Student: The target is a VOC family protein from Verrucomicrobiales.

Target sequence: MDRKPQLKNVNWIDMIVRDPDKVSSFYTDVIGMTREPVKEDEEHTSYSLHDDTGEEVLGICDEGVFPDWVQGWLPYIDIDDFETRIAKVVESGGEIIKSMTMDYNWKGQRMCLVRDPSGAPIMLCESNPKP

Starting antibody Fv: VH: EVQLQQSGAELVKPGASVKLSCTASGFKGRNRYIHWVKQRPEQGLEWIGRINLFNGKIKYDPKFQGKATITADTSSNTAYLQLSSLTSEDTAVYYCARRGSAFYWGQGTTLTVSS VL: DIVLTQSQKFMSTSVGDRVSVTCKASQNVKSYLAWYQQKPGQSPKALIYSTSRRLSGVPDRFTGSGSGTDFTLTISNVQSEDLAEYFCQQRYSVLHTFGGGTKLEIK

Backbone model:
Amino acid sequence: MDRKPQLKNVNWIDMIVRDPDKVSSFYTDVIGMTREPVKEDEEHTSYSLHDDTGEEVLGICDEGVFPDWVQGWLPYIDIDDFETRIAKVVESGGEIIKSMTMDYNWKGQRMCLVRDPSGAPIMLCESNPKP
Amino acid sequence: EVQLQQSGAELVKPGASVKLSCTASGFKGRNRYIHWVKQRPEQGLEWIGRINLFNGKIKYDPKFQGKATITADTSSNTAYLQLSSLTSEDTAVYYCARRGSAFYWGQGTTLTVSS
Amino acid sequence: DIVLTQSQKFMSTSVGDRVSVTCKASQNVKSYLAWYQQKPGQSPKALIYSTSRRLSGVPDRFTGSGSGTDFTLTISNVQSEDLAEYFCQQRYSVLHTFGGGTKLEIK
């Protein structure tokens, strides 16, 4: 049986949580992934989750390293027309949590952390950042 | 697939500084650590430090503070290792590596410090 | 610093043999131990992560075992292309460290 993801614009998924050790253990026990520690600093450890080929497929991130972010699942969704689409967030019933330009992230990619009208968090990512 | 391309071999005089580069492609998400490792035949592999290309945070092994400076240029997706006040002890192969299930290594850059 | 000790710097063997490369950590690193192979003139290549998990493409004659402070890489049915230096690495600490290496040679 060969099932492949069908979500074209989702480039990554993280999970931001208070207790990464406990949460990552749930996913390894229930789903059978393996985990590796990602020591963020002396006080905070995140985990990467890996499939049976060893490929990283999910990040279980310590919220203490991301204090301005949200808890729970966080898909990273590529969008075109970044300025135009971000301008529609509030008008369409969403909330802007944090706008960012990641100088160290893939050629100055702009991103915007938002909540949709249900309160679900998403990271909107500029798909074709300016050079 | 993440690919790492390192700059070419360097021959430098004692007391000088050098800046080595590591260009990466294919990272996804926020986990974008680039690690630097020094290898000398008699001394094995020594972890120098790392930078996260997502947020710019850096960690050094204390043994290399003052000797090594790690930086990045997000417009070129490149991490740099600068080594200062070079001595013969700095003659080595320098690798960059990315984090995955284990390290995936660049091809290495040979640095020779000679008068 | 977590010190990793590979007590044997050199090991001699013959094609077809079974050899074990050991790695001892100065502190408990749980299962966060990796093994690398480095052939002359080449970069290290990952073999094993999380103590016992083989990376894709690594022959099943390479097995990892151990936990905590004592770890072993076993190569069964050694082949001529297995002649290399082998390193362990701990990934438990923010400060990563490596073992000193074990060179595997033919008699």
């Amino acid at each position: 049986m060969d099932r492949k993801p069908q979500l074209k614009n989702v480039n990554w998924i993280d999970m931001i949580v208070r207790d990464p050790d406990k949460v990552s253990s749930f996913y390894t026990d229930v789903i059978g992934m393996t985990r590796e520690p990602v020591k963020e600093d002396e006080e905070h450890t995140s985990y990467s989750l890996h499939d049976d080929t060893g490929e990283e497929v999910l990040g279980i991130c310590d919220e203490g390293v991301f204090p301005d972010w949200v808890q729970g699942w966080l898909p990273y969704i590529d969008i075109d027309d970044f300025e135009t689409r971000i301008a529609k967030v509030v008008e369409s019933g969403g909330e802007i949590i944090k706008s960012m330009t990641m100088d160290y992230n893939w050629k100055g990619q702009r991103m915007c952390l938002v909540r949709d009208p249900s309160g679900a968090p998403i990271m909107l990512c500029e798909s074709n950042p300016k050079p | 697939e993440v690919q790492l391309q390192q700059s070419g071999a360097e021959l430098v005089k004692p007391g000088a500084s050098v800046k080595l580069s590591c260009t990466a492609s294919g990272f996804k998400g926020r986990n974008r650590y680039i690690h630097w490792v020094k290898q000398r035949p008699e001394q094995g592999l020594e972890w120098i430090g790392r930078i996260n290309l997502f947020n710019g945070k850096i960690k050094y092994d204390p043994k290399f503070q003052g000797k090594a400076t790690i930086t990045a240029d997000t417009s070129s997706n490149t991490a740099y290792l600068q080594l200062s006040s070079l001595t013969s002890e700095d003659t080595a192969v320098y690798y960059c590596a990315r984090r995955g299930s284990a390290f995936y290594w660049g091809q290495g850059t040979t640095l020779t410090v000679s008068s | 610093d977590i010190v990793l000790t590979q007590s044997q710097k050199f090991m001699s063997t013959s094609v077809g043999d079974r050899v074990s490369v050991t790695c001892k950590a100065s502190q408990n690193v749980k299962s966060y131990l990796a093994w690398y192979q480095q052939k002359p003139g080449q970069s290290p290549k990952a073999l094993i992560y999380s103590t016992s998990r083989r990376l894709s493409g690594v022959p099943d004659r390479f097995t990892g075992s151990g936990s905590g402070t004592d770890f072993t890489l076993t190569i069964s049915n050694v082949q001529s292309e297995d002649l290399a230096e082998y390193f362990c690495q701990q990934r438990y600490s923010v400060l990563h460290t490596f073992g000193g290496g074990t060179k595997l040679e033919i008699k």

Tutor: None of these binders has been made or assayed; all structures and binding effects are predictions.

Student: I'll number each chain sequentially, with H: for heavy, L: for light and no prefix for the target. What comes of H:R32->N, H:F54->Y, H:G56->S and L:Y32->L?

Tutor: Predicted affinity falls sharply. In the starting design, our template, H:F54 rests on M102 and M111, and L:Y32 on P37, while H:R32 grazes W106 and H:G56 grazes Y104. Altering the two aromatics may disturb those nonpolar contacts, but the variant has no reliable pose to show it.

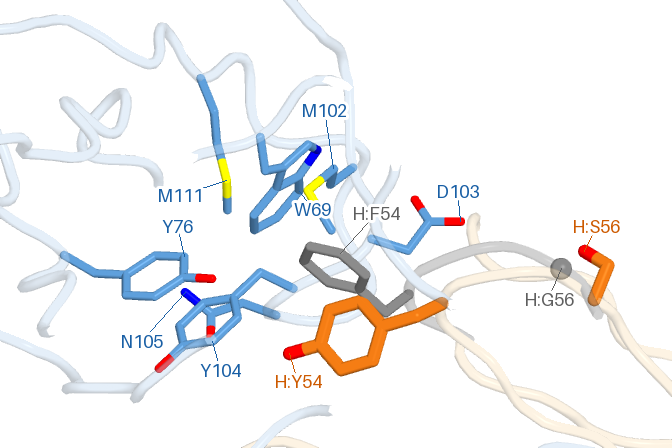
H:F54->Y and H:G56->S near M102, Y104 and M111, with old side chains gray, new ones orange and target residues blue. Dashes in these pictures mark polar contacts in a single prediction; the discussion ignores those that don't recur across predictions.

Student: What about H:N31->R with H:L53->M?

Tutor: Predicted affinity holds about level, and the template stays. In CDR-H1, H:N31 hydrogen-bonds to E56; arginine makes salt bridges with D14 and E56 and lies against V38. H:M53 skims Y104, where leucine has no lasting contact. The contacts don't explain why the added charge pairs bring no net gain.

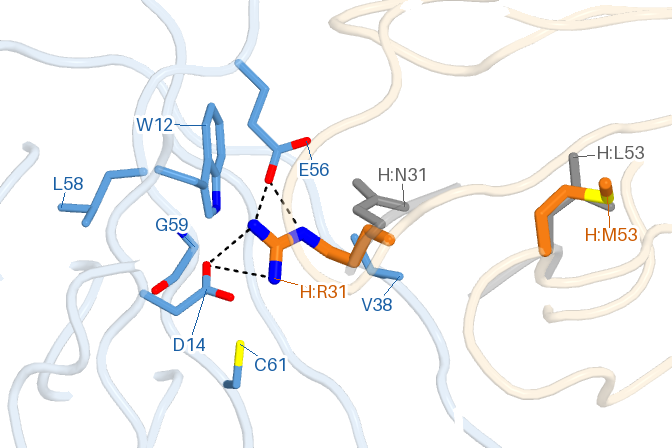
H:N31->R and H:L53->M with D14, V38 and E56.

Student: And H:L53->M alongside H:Y33->L?

Tutor: That pair lowers predicted affinity. H:Y33 covers V38 and hydrogen-bonds to E40, and leucine does neither. H:M53 only brushes Y104 and N105. Since methionine appears harmless in the previous trial, the lost tyrosine is the likelier cause.

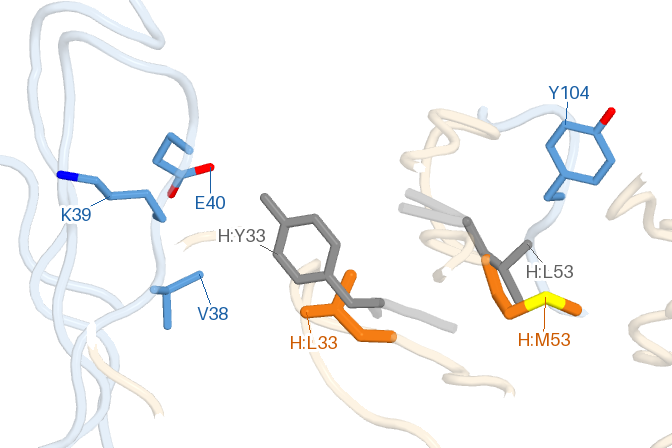
H:L53->M and H:Y33->L with V38, E40 and Y104.

Student: How do H:K28->I and H:R32->D fare?

Tutor: Predicted affinity drops steeply. The template has H:K28 against W12 and H:R32 just reaching W106. The replacements remove two positive charges from CDR-H1 and add a negative one, which may matter against this acidic target, but the variant's placement is too uncertain to blame either.

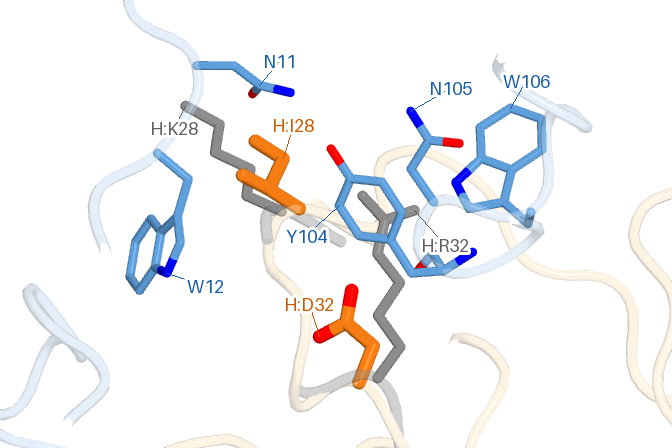
H:K28->I and H:R32->D near W12 and W106.

Student: What happens with H:G56->D and H:S101->R?

Tutor: There is a large fall in predicted affinity. H:S101, in CDR-H3, hydrogen-bonds to H50 and the backbone of G54, and H:G56 sits lightly against Y104. Both small residues give way to larger, charged ones, so crowding is plausible, though no dependable pose emerges.

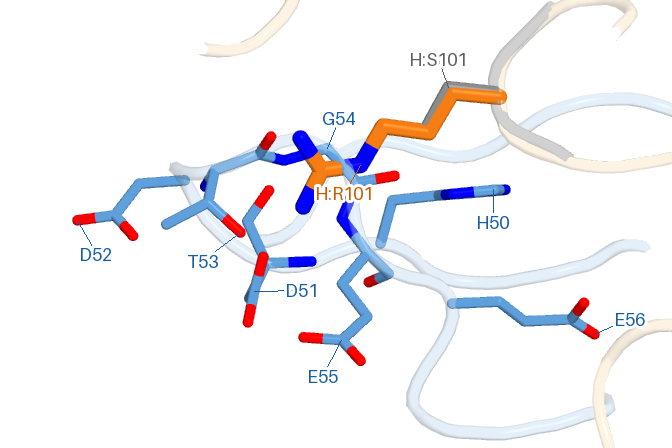
H:S101->R near H50, G54 and E55, with the variant overlaid on the earlier pose.

Student: Suppose we take H:L53->W and L:R91->E.

Tutor: Predicted affinity falls, and the pose is uncertain. H:L53 has no stable contact for tryptophan to preserve. L:R91, in CDR-L3, lies at the edge of E36 and P37, so glutamate there might be repelled by E36.

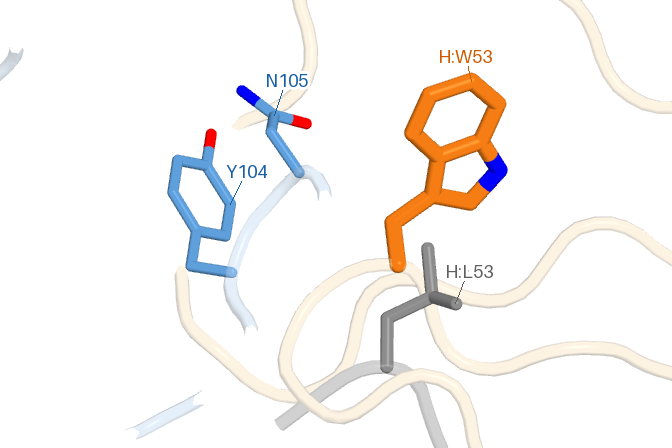
H:L53->W near Y104 and N105.

Student: What do H:N31->P and H:F103->R do?

Tutor: They raise predicted affinity and enter the template. Proline gives up the hydrogen bond to E56, but H:R103 forms a salt bridge with E55, where phenylalanine has no regular partner. The binder shifts, adding bridges from H:R32 to E40 and H:R99 to E36, while H:K28 leaves W12. Better charge pairing may explain the gain, though neither replacement is isolated.

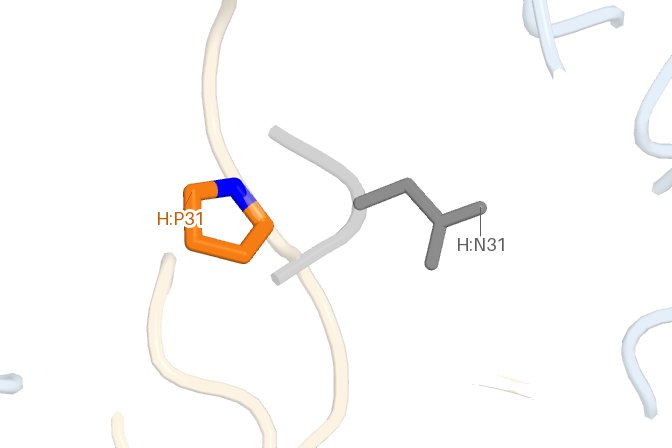
H:N31->P, with the old binder overlaid on the new pose and no target residue near enough to draw.

Student: How about H:G29->N and H:S101->I?

Tutor: Predicted affinity goes down. H:N29 meets W12, replacing glycine's backbone hydrogen bond with N11, and H:I101 presses on H50, which serine now only skims. The binder moves, parting H:F54 from W69 and M102, and H:R99 from E36. The new packing apparently fails to repay those losses.

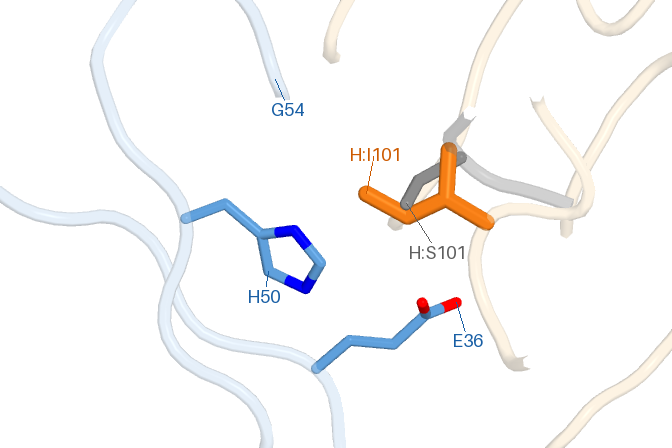
H:S101->I with E36, H50 and G54.

Student: What of H:N55->D, H:Y104->H, L:R91->G and L:V94->K together?

Tutor: Predicted affinity falls a long way. In the template, H:Y104 hydrogen-bonds to E55, L:R91 pairs with E36, L:V94 leans on K39 and H:N55 grazes M102. Glycine cannot keep the salt bridge, and lysine could repel K39, but without a trustworthy pose these remain guesses.

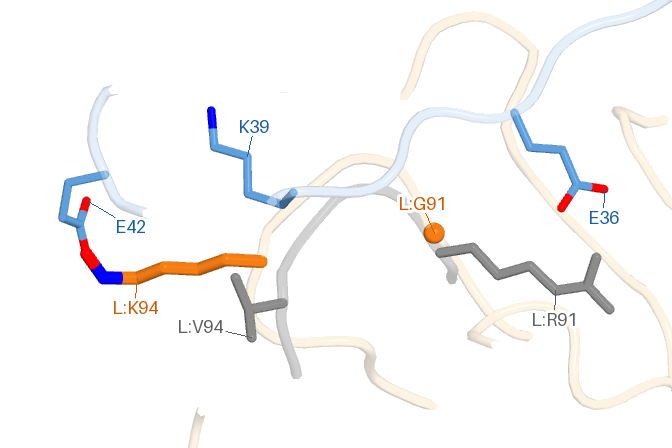
L:V94->K and L:R91->G with E36, K39 and E42.

Student: And L:R53->N with L:H96->L?

Tutor: Predicted affinity rises, so both are carried forward. In CDR-L2, asparagine keeps arginine's packing on T34 but loses its hydrogen bond. Neither residue at L:96 holds a target contact. L:Y32 trades packing on E36 for a hydrogen bond to Y47, and L:Y49 leaves G54. These changes offer no clear reason for the gain.

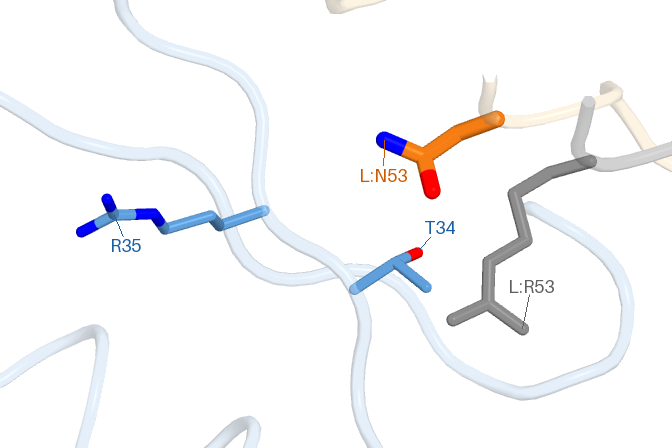
L:R53->N beside T34 and R35.

Student: Where do H:G100->N and L:N53->S lead?

Tutor: To a fall in predicted affinity. H:N100 reaches V38, where glycine has no firm contact, but the shorter L:S53 scarcely meets T34. Losing that packing may outweigh the addition.

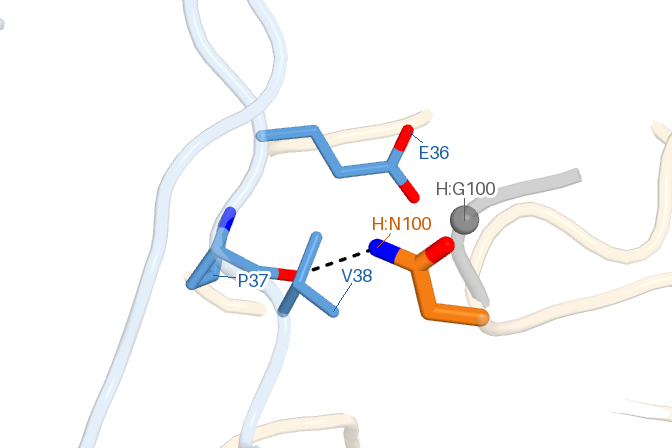
H:G100->N with E36, P37 and V38.

Student: What about H:R103->Y and L:S56->K?

Tutor: Predicted affinity is essentially unchanged, so we keep the template. There, H:R103 now only grazes G54, so tyrosine, which finds no partner, may have little to lose. L:K56 retains serine's packing on T53 and adds a backbone hydrogen bond to it, while L:Y32 loses its bond to Y47.

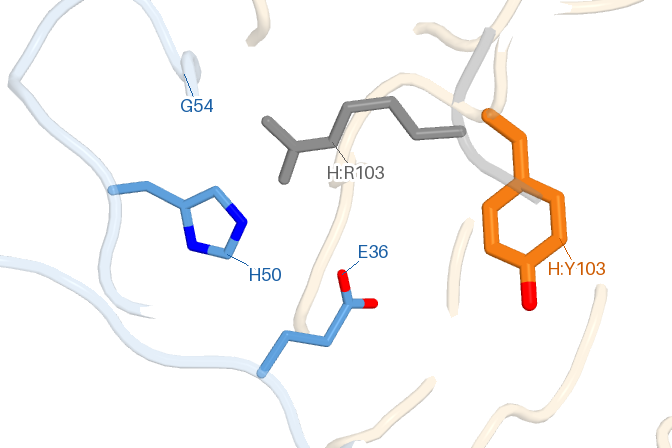
H:R103->Y with E36, H50 and G54.

Student: What if we combine H:R32->D, H:G100->N, L:L55->F and L:Y92->L?

Tutor: Predicted affinity climbs, and all four join the template. Unlike glycine, H:N100 packs on V38 and hydrogen-bonds to the backbone of P37, and its own backbone bonds to E56. L:F55 settles on G54, which leucine only skims, and L:92 stays peripheral, near K39. The pose shifts, bonding H:S101 to E56 but breaking the H:Y33 bond to E40.

H:D32 puts a like charge near E56, where arginine makes slight contact, so the gain may come despite it. Both heavy-chain replacements also appear in earlier setbacks, which suggests that context matters.

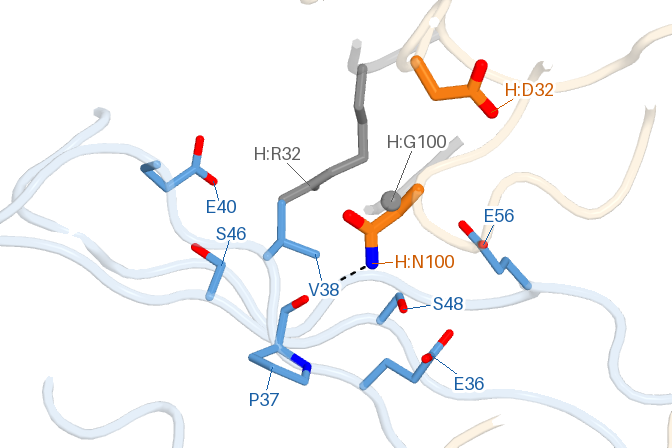
H:G100->N and H:R32->D with P37, V38, E40 and E56.

Student: How do H:K28->T and L:L95->I turn out?

Tutor: Predicted affinity rises, and the template takes both. H:K28 brushes N11 and threonine brushes W12, while L:95 has no lasting contact either way. Elsewhere, H:Y33, H:N52 and H:N55 gain hydrogen bonds to E40, and H:D32 no longer sits close to E56, although H:R30 loses D14. Any benefit therefore looks indirect.

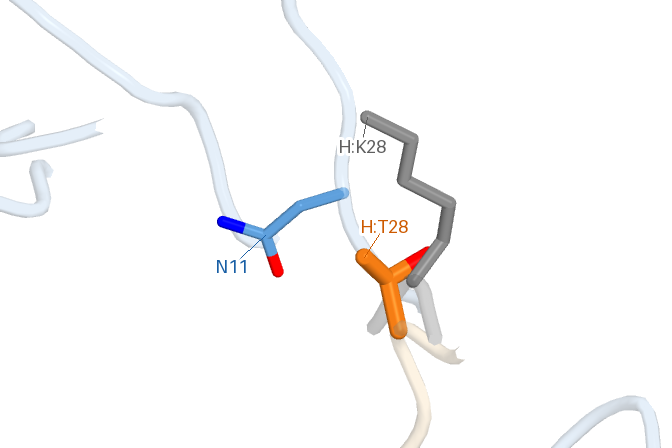
H:K28->T near N11.

Student: And H:F54->Y with L:N53->Y?

Tutor: Predicted affinity declines. H:F54, in CDR-H2, nestles against M102 and Y104; tyrosine lies against Y76 instead. L:Y53 packs on T34, as asparagine does. The added hydroxyl at H:54 may suit the nonpolar patch poorly, which also fits the first trial, though it is never tried alone.

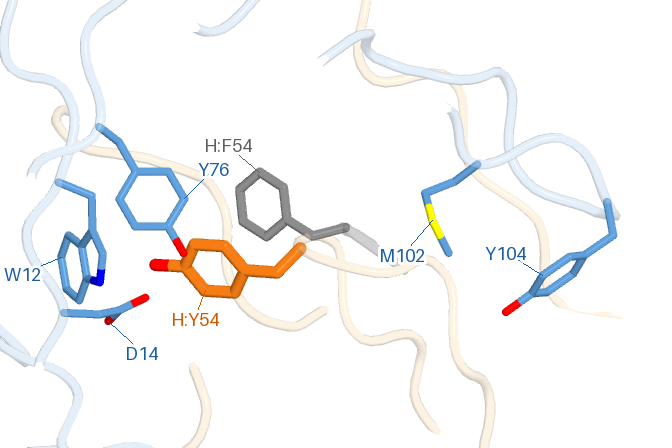
H:F54->Y with Y76, M102 and Y104.

Student: What follows from H:N100->G and H:R103->F?

Tutor: Predicted affinity falls heavily. Glycine gives up the contacts with P37, V38 and E56, and only grazes E36 and H50. In this template H:R103 pairs with E55 and hydrogen-bonds to the backbone of T53; phenylalanine does neither. The binder shifts, and H:N52 and H:N55 lose E40. The two CDR-H3 residues probably help anchor this pose, but their shares cannot be separated.

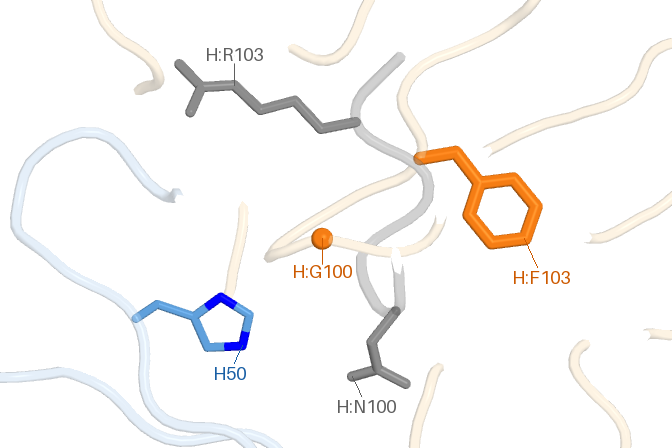
H:N100->G and H:R103->F near H50, with the old binder overlaid on the new pose.

Student: Which design comes out best overall?

Tutor: The template completed by H:K28->T and L:L95->I. Its predicted affinity is far above the start's, and its interface is modelled with confidence.

Its sequence is: VH: EVQLQQSGAELVKPGASVKLSCTASGFTGRPDYIHWVKQRPEQGLEWIGRINLFNGKIKYDPKFQGKATITADTSSNTAYLQLSSLTSEDTAVYYCARRNSARYWGQGTTLTVSS VL: DIVLTQSQKFMSTSVGDRVSVTCKASQNVKSYLAWYQQKPGQSPKALIYSTSNRFSGVPDRFTGSGSGTDFTLTISNVQSEDLAEYFCQQRLSVILTFGGGTKLEIK

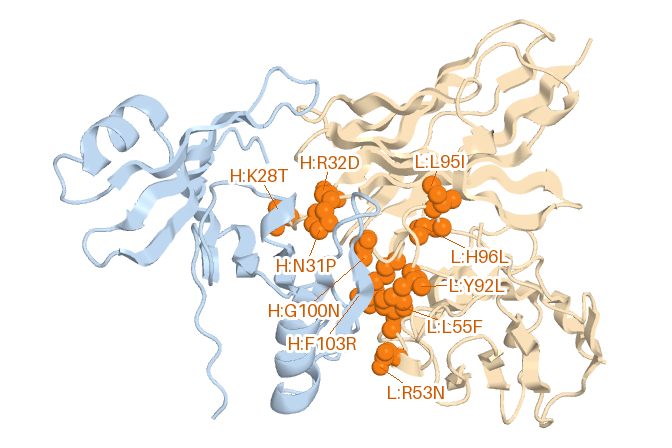
The whole final complex, with the target pale blue, the binder pale orange and side chains that differ from the start as orange spheres.

Student: So what does this target want from a binder?

Tutor: The predictions favor positive charges and hydrogen-bond donors facing its acidic residues. H:R99 pairs with E55 and E56, H:R103 with E55, and L:R91 with E36. H:Y104 bonds to E55, the small H:S101 to E56, and H:Y33, H:N52 and H:N55 surround E40. Asparagine at H:100 fits against P37 and V38 in this pose.

They also favor aromatic packing: H:F54 on M102 and Y104, H:Y33 on V38, L:Y32 on P37, and L:Y49 and L:F55 on G54.

Avoid leucine at H:33, tyrosine at H:54, bulk at H:101, and removing the positive charge at L:91, bearing in mind that each is only tried with other replacements. Extra salt bridges do not guarantee higher predicted affinity, so judge each replacement by what happens across the whole interface.